Scientist: The target is a bacterial protein, small heat shock protein C2: MAIVKYNPIKELRTMQEQMNRLLDLAWNRETGEDMREGVWQPAVDIYEDDESVVIKAEIPDVDQKDIEVKIEDNTLTLKGERRHDQSVKKENYHRVERYYGTFQRSFHLPHTIAQEKIKASCDRGVLTITLPKKGEKKPKQITVEVK

The starting binder is a 77-residue minibinder: SHRRMMNFMFEAFAILSAQFVAKVPSKKKARKYSKYMKKVIRLYKRKFRKGELAKLTAFQVADQMMVKVFKFVEDNQ

Computed backbone of the complex, before any changes:
């Protein structure tokens, strides 16, 4: 049986996810049936495997040119804009349930992340940001030679 | 309303902070983290009272607060 070491950074990721979930629930109660415009927040999953931390943001119908992922001061900032279909007059909508306008999320990059290797791709309306970990640290073992 | 969302965010942050601290094995570190997380809450509530957060959503403010906490905990493991 392996002893699982307490990891405060992993616990903070759990707290961050819980925070986002609560805010999303509260946000949904604040919005009505009016056309949802202004500022919105994409739903985000964060998970971790042996090699990387992965952020997935649901941003369907967002043009790739309108997506910016920036790293500054150990902070990753995801921002962009979802625009209305400009060919459709506002009075011709019967129902608008999607959020439109700008979005921005920020995430701390722990020291374990190799920032130069961070990759982002968008596929099927999901922006995937892969944050590779630095190489594994191994205990240094010194071989004693007897001559 | 922006005010309602912000107040809800501050309350949620306080509750979740307490839950995080409760899981910290070291009493010394738990007190240290708790003090800092409370400091972050006070700082941002003050910014809110001064109108300095008027252009930020509750999500964006929570992100800023979490970034500060991540940095502190990482530096004080």
């Amino acid at each position: 049986m392996a002893i699982v070491k307490y990891n405060p950074i992993k616990e903070l990721r759990t707290m961050q996810e819980q925070m986002n979930r609560l805010l999303d629930l509260a946000w949904n109660r604040e919005t009505g049936e009016d056309m949802r415009e202004g500022v919105w927040q994409p739903a985000v999953d964060i998970y971790e495997d042996d090699e990387s931390v992965v952020i997935k943001a649901e941003i369907p119908d967002v043009d790739q040119k309108d997506i910016e992922v920036k790293i500054e001061d150990n902070t990753l900032t995801l921002k962009g804009e979802r625009r209305h279909d400009q060919s459709v007059k506002k009075e011709n909508y019967h129902r608008v349930e999607r959020y439109y306008g700008t979005f921005q999320r920020s995430f701390h990059l722990p020291h374990t992340i190799a920032q130069e290797k961070i990759k982002a791709s968008c596929d099927r309306g999901v922006l995937t940001i892969t944050l590779p970990k630095k190489g594994e640290k191994k205990p240094k073992q010194i071989t004693v030679e007897v001559k | 309303s922006h005010r309602r969302m912000m107040n809800f965010m501050f309350e949620a942050f306080a509750i979740l902070s307490a839950q995080f601290v409760a899981k910290v094995p070291s009493k010394k570190k738990a007190r240290k983290y708790s003090k800092y997380m409370k400091k972050v809450i006070r700082l941002y509530k003050r910014k809110f009272r001064k109108g300095e957060l008027a252009k930020l959503t509750a999500f964006q403010v929570a992100d800023q607060m979490m970034v500060k906490v991540f940095k502190f905990v990482e530096d004080n493991q």

Where do they meet?

Colleague: The binder's first and third helices lie against a helical stretch of the target, from P8 to W27. The third also reaches target strand residues R105 to H108, and the loop before it meets target V39 and Q41. The structures are models, so every effect on binding is a prediction, not a measurement.

Scientist: The first step is F20Y. Binder F20 rests against target E11 and L12. What does adding a hydroxyl do?

Colleague: Predicted affinity holds steady. Tyrosine keeps both contacts and hydrogen-bonds to the backbone of target P8, but binder M37 and V73 each lose a contact, which may cancel the gain. The swap is dropped.

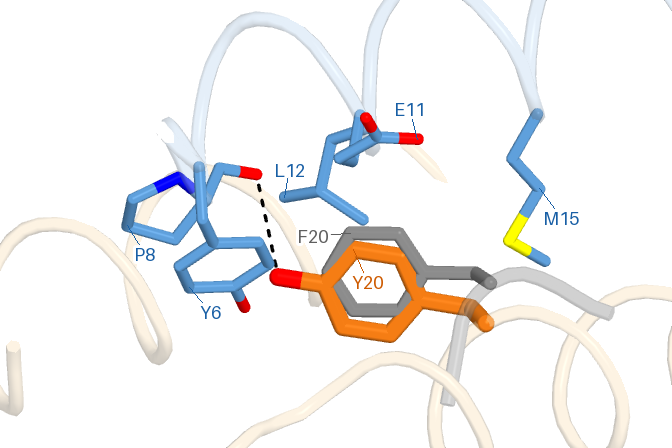
F20Y near target P8, E11 and L12, with the old side chain gray, the new one orange and target residues blue. Only one of the repeated predictions is pictured each time, with dashes for its possible hydrogen bonds; the text follows the consensus of the predictions, so the two can differ.

Scientist: What about T57A/D63S? Binder T57 touches target V39 and hydrogen-bonds to Q41, while D63 forms a salt bridge with target R105 and bonds to the S106 backbone.

Colleague: The score barely moves. The Q41 bond and the salt bridge go, but serine bonds to target S106, and binder F59 trades target D24 and W27 for V39, W40 and Q104. That rearrangement may compensate. Neither swap stays.

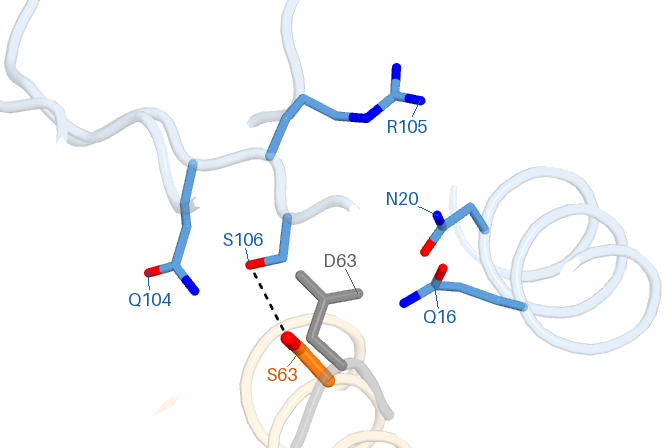
D63S beside target Q104, R105 and S106.

Scientist: Next is L16F/P25V. Binder L16 lies against target M15, Q18 and M19, and P25 against target Y6.

Colleague: This ties with the starting design, which we keep. The larger phenylalanine also reaches target L22, and valine still meets Y6. One added nonpolar contact seems insufficient in this pairing.

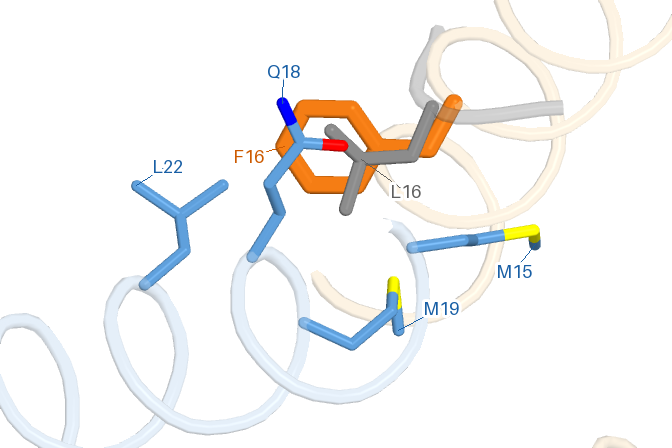
L16F among target M15, Q18, M19 and L22.

Scientist: And R4K/R31K/R46K? Binder R4 only grazes target E30, and the other two have no lasting contact.

Colleague: Predicted affinity is essentially unchanged. K4 forms a salt bridge with target E30, while K31 and K46 stay out of the interface. All three preserve the charge, and an ion pair at the edge is probably worth little. The arginines remain.

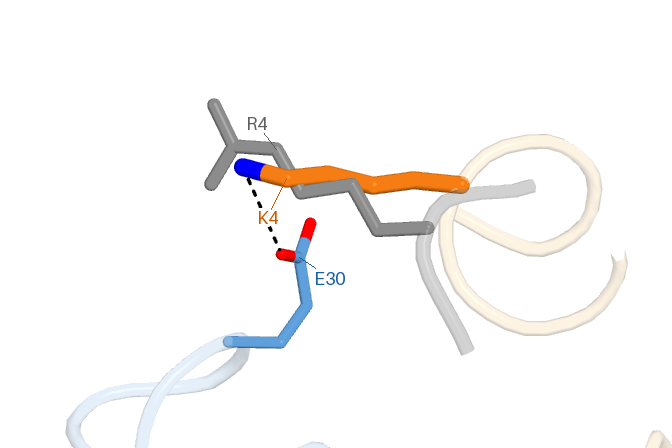
R4K next to target E30.

Scientist: Consider M5W/K23I/F70V. Binder M5 touches target A26, W27 and E30, K23 pairs with target E11, and F70 covers target I9, L12, R13 and H108.

Colleague: It comes out level and is set aside. W5 touches only target W27, I23 meets E11 without a salt bridge, and V70 loses R13. New contacts from binder F59 to target N20, and binder D63 to target Q16, might offset those losses.

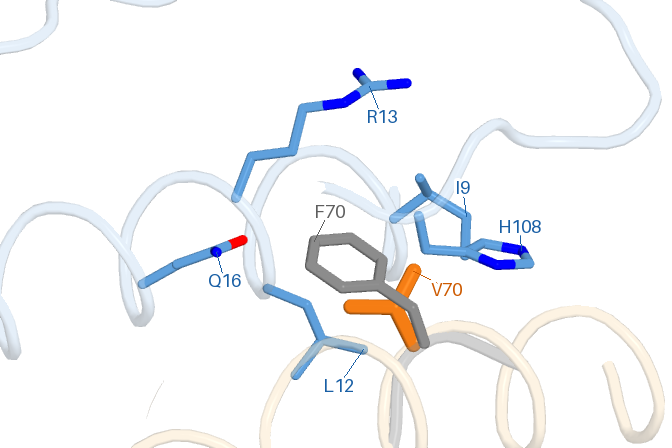
F70V near target I9, L12, R13 and H108.

Scientist: What if that same methionine, beside target A26, W27 and E30, changes alone, as M5R?

Colleague: There is no real difference by the score. Arginine keeps target W27, loses A26 and forms a salt bridge with E30. Trading packing for charge pairing looks like an even exchange, and methionine stays.

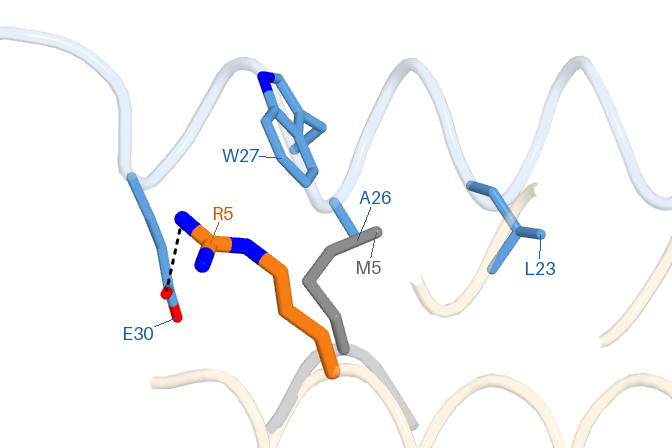
M5R beside target A26, W27 and E30.

Scientist: How does F13M/T57L/Q77L fare? Binder F13 contacts target M15 and M19, T57 has target V39 and Q41, and Q77 touches target P8.

Colleague: About as well as the start, so none is kept. M13 holds only target M19, and L77 still meets P8. L57 cannot hydrogen-bond through its side chain, but it adds target W27, perhaps making up for Q41.

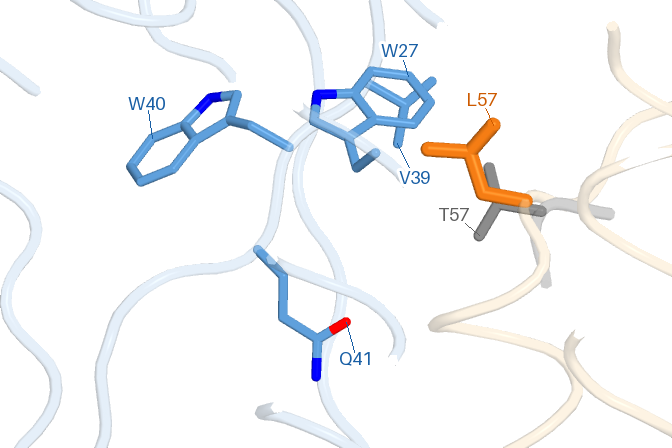
T57L near target W27, V39 and Q41.

Scientist: Now F59K/F70G/V73I. Binder F59 sits against target L23, D24, W27 and Q41. F70 spans target I9, L12, R13 and H108, and V73 meets target P8 and L12.

Colleague: Predicted affinity neither rises nor falls appreciably. K59 gains a salt bridge with target D24 and a backbone hydrogen bond to Q41, I73 keeps valine's partners, and glycine gives up nearly all of the ring's packing. The polar gains could be masking a cost at 70. These swaps are discarded too.

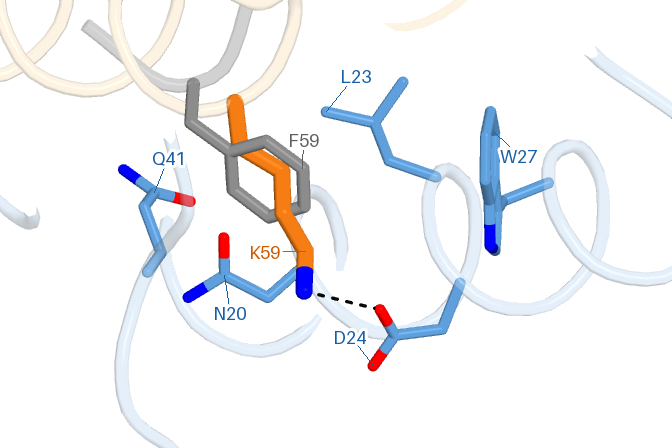
F59K near target L23, D24, W27 and Q41.

Scientist: Take S17Y/F20L. Binder S17 hardly reaches target M15, and F20 lies on target E11 and L12.

Colleague: The result is another tie. Both new side chains contact target M15, and leucine retains E11 and L12, but binder M37 loses M15. That methionine may simply be changing partners. We stay with the start.

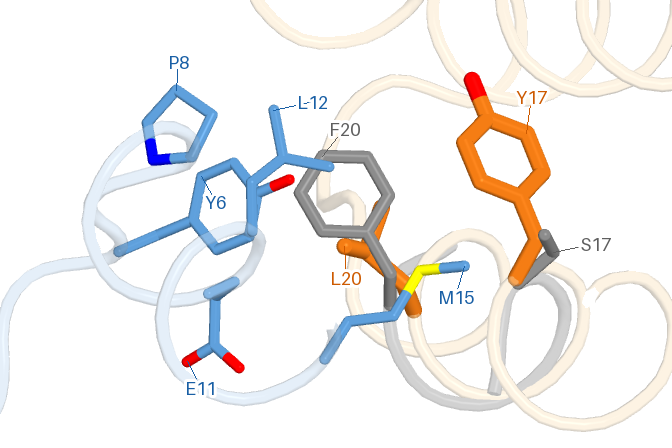
S17Y and F20L near target E11, L12 and M15.

Scientist: What happens with L16A/V67F? Binder L16 has target M15, Q18 and M19, and V67 has target F107 and H108.

Colleague: The score is much the same. Alanine retains only target M15, F67 merely brushes T75, and binder D63 loses its salt bridge. Binder Q19 gains a hydrogen bond to target Q18, but the contacts don't really explain why so much loss is tolerated. Neither swap carries forward.

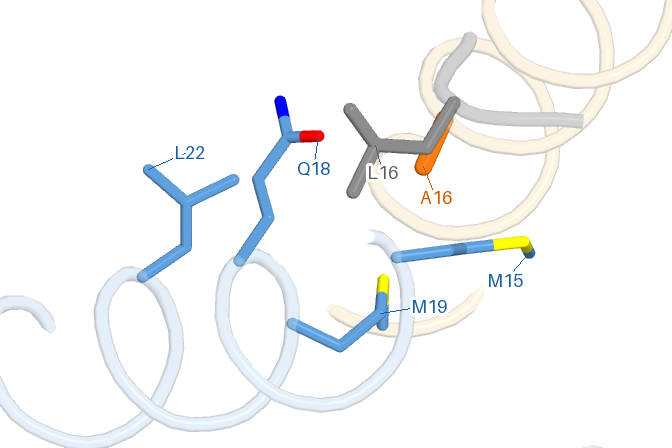
L16A facing target M15, Q18, M19 and L22.

Scientist: Then A58P, where the binder's alanine is only just in reach of target L23?

Colleague: Predicted affinity stays put, and so does the alanine. Proline packs against target W27. It is often tolerated at the beginning of a helix, as here, but its contact apparently adds little.

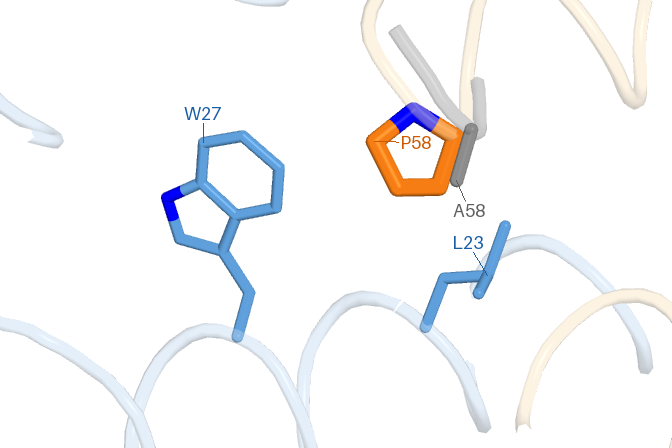
A58P near target L23 and W27.

Scientist: Next comes D63E/V67I. Binder D63 engages target R105 and S106, and V67 rests on target F107 and H108.

Colleague: Predicted affinity rises, making this the best design so far. Glutamate keeps the salt bridge to target R105 and the bond to the S106 backbone. Isoleucine adds S106 to valine's contacts, and binder F59 picks up target N20. Slightly longer side chains of the same chemistry may fit this strand better, though the credit cannot be divided.

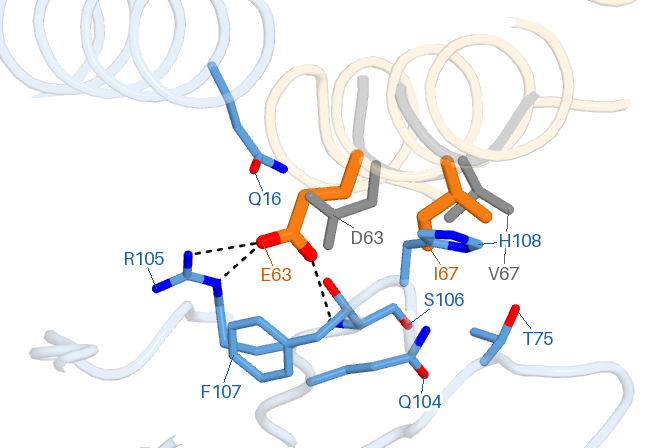
D63E and V67I along target R105, S106, F107 and H108.

Scientist: From there, what about R4K/T57N/E63D? In this design, binder R4 pairs with target E30, T57 holds target V39 and Q41, and E63 bonds to target R105 and S106.

Colleague: It is inferior by the score and is rejected. K4 and N57 scarcely touch those partners, and binder F59 loses target N20, although D63 keeps both polar links. The loosened contacts could be responsible, but no single swap can be blamed.

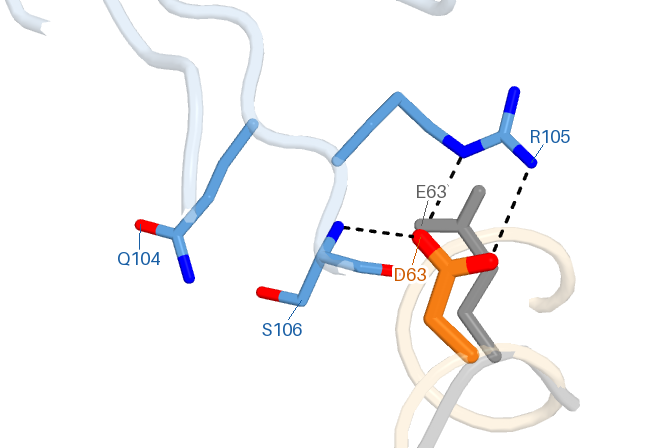
E63D beside target R105 and S106.

Scientist: And F13L/L16A/E74K? Binder F13 and L16 both cover target M15 and M19, with L16 also on Q18. E74 touches target P110 and hydrogen-bonds to H108 and the H111 backbone.

Colleague: Predicted affinity falls sharply, so the D63E/V67I design stands. L13 loses target M15, A16 loses Q18, and K74 abandons all of glutamate's partners, barely reaching target I9. Lysine cannot accept hydrogen bonds as a carboxylate does. Since L16A is tolerated in an earlier combination, I suspect the charge reversal, though thinner packing on the methionines may contribute.

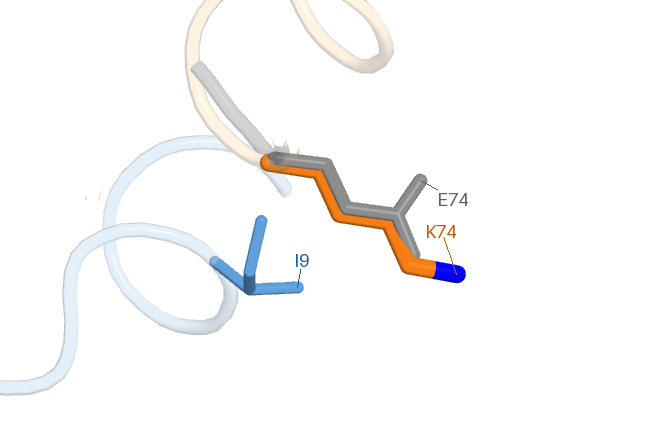
E74K near target I9, with the old binder laid onto the new pose.

Scientist: What of A12L/L16F/A62H? Binder A12 touches target M19, L16 has target M15, Q18 and M19, and A62 only skims target M19 and L23.

Colleague: This is superior by the score and becomes the best design so far. Binder L12 and F16 both extend to target L22. H62 packs against target M19, N20 and L23 and hydrogen-bonds to N20. Binder F8 and F59 give up target L22 and L23, respectively. The larger residues probably fill space along the target helix. L16F brings no gain when paired with P25V, so the replaced alanines, or the combination, may matter more.

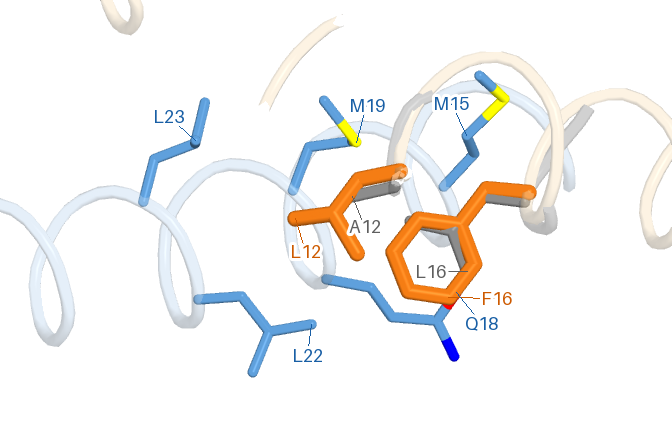
A12L and L16F against target M15, Q18, M19 and L22.

Scientist: Suppose T57N is made alone on that design, with threonine still touching target V39 and bonding to Q41.

Colleague: Predicted affinity rises, and the swap is kept. Asparagine retains the bond to target Q41, adds one to the V39 backbone and packs against W27. Elsewhere, binder D75 gains a hydrogen bond to target H111 as E74 loses one. An amide can both donate and accept, which may suit this loop. Yet N57 makes almost no contact in R4K/T57N/E63D, so its benefit seems to depend on its surroundings.

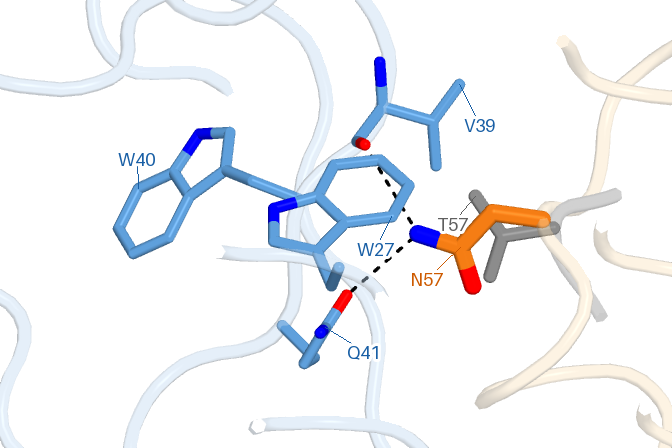
T57N among target W27, V39, W40 and Q41.

Scientist: Which design is best overall?

Colleague: That one, carrying A12L/L16F/T57N/A62H/D63E/V67I. It is far superior to the start by the score, and its interface is modelled with confidence: SHRRMMNFMFELFAIFSAQFVAKVPSKKKARKYSKYMKKVIRLYKRKFRKGELAKLNAFQVHEQMMIKVFKFVEDNQ

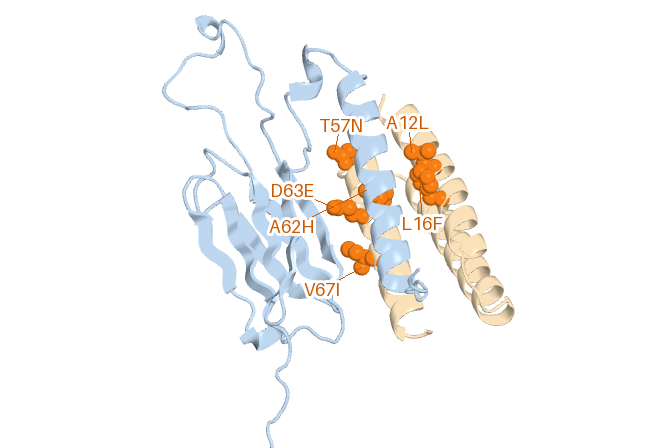
The final complex, with the target pale blue, the binder pale orange and side chains that differ from the start as orange spheres.

Scientist: So what does this target want from a binder?

Colleague: The predictions favor broad nonpolar coverage of its helix, with well-placed polar groups alongside. Binder L12, F13 and F16 together cover target M15, M19 and L22, while binder F20, M66, F70 and V73 surround target L12. Histidine at binder position 62 offers both bulk and a hydrogen bond to target N20.

Along the target's strand, they favor glutamate at binder position 63 for R105 and the S106 backbone, and isoleucine at 67 for F107 and H108. Binder position 74 is best left as glutamate, facing target H108 and H111. In the final setting, asparagine at 57 suits target V39 and Q41.

The main thing to avoid is reversing the charge at 74 while shrinking 13 and 16, the combination with the largest predicted loss. Extra salt bridges to target E30 bring no evident gain, and a new contact may count for little when a neighboring one is lost.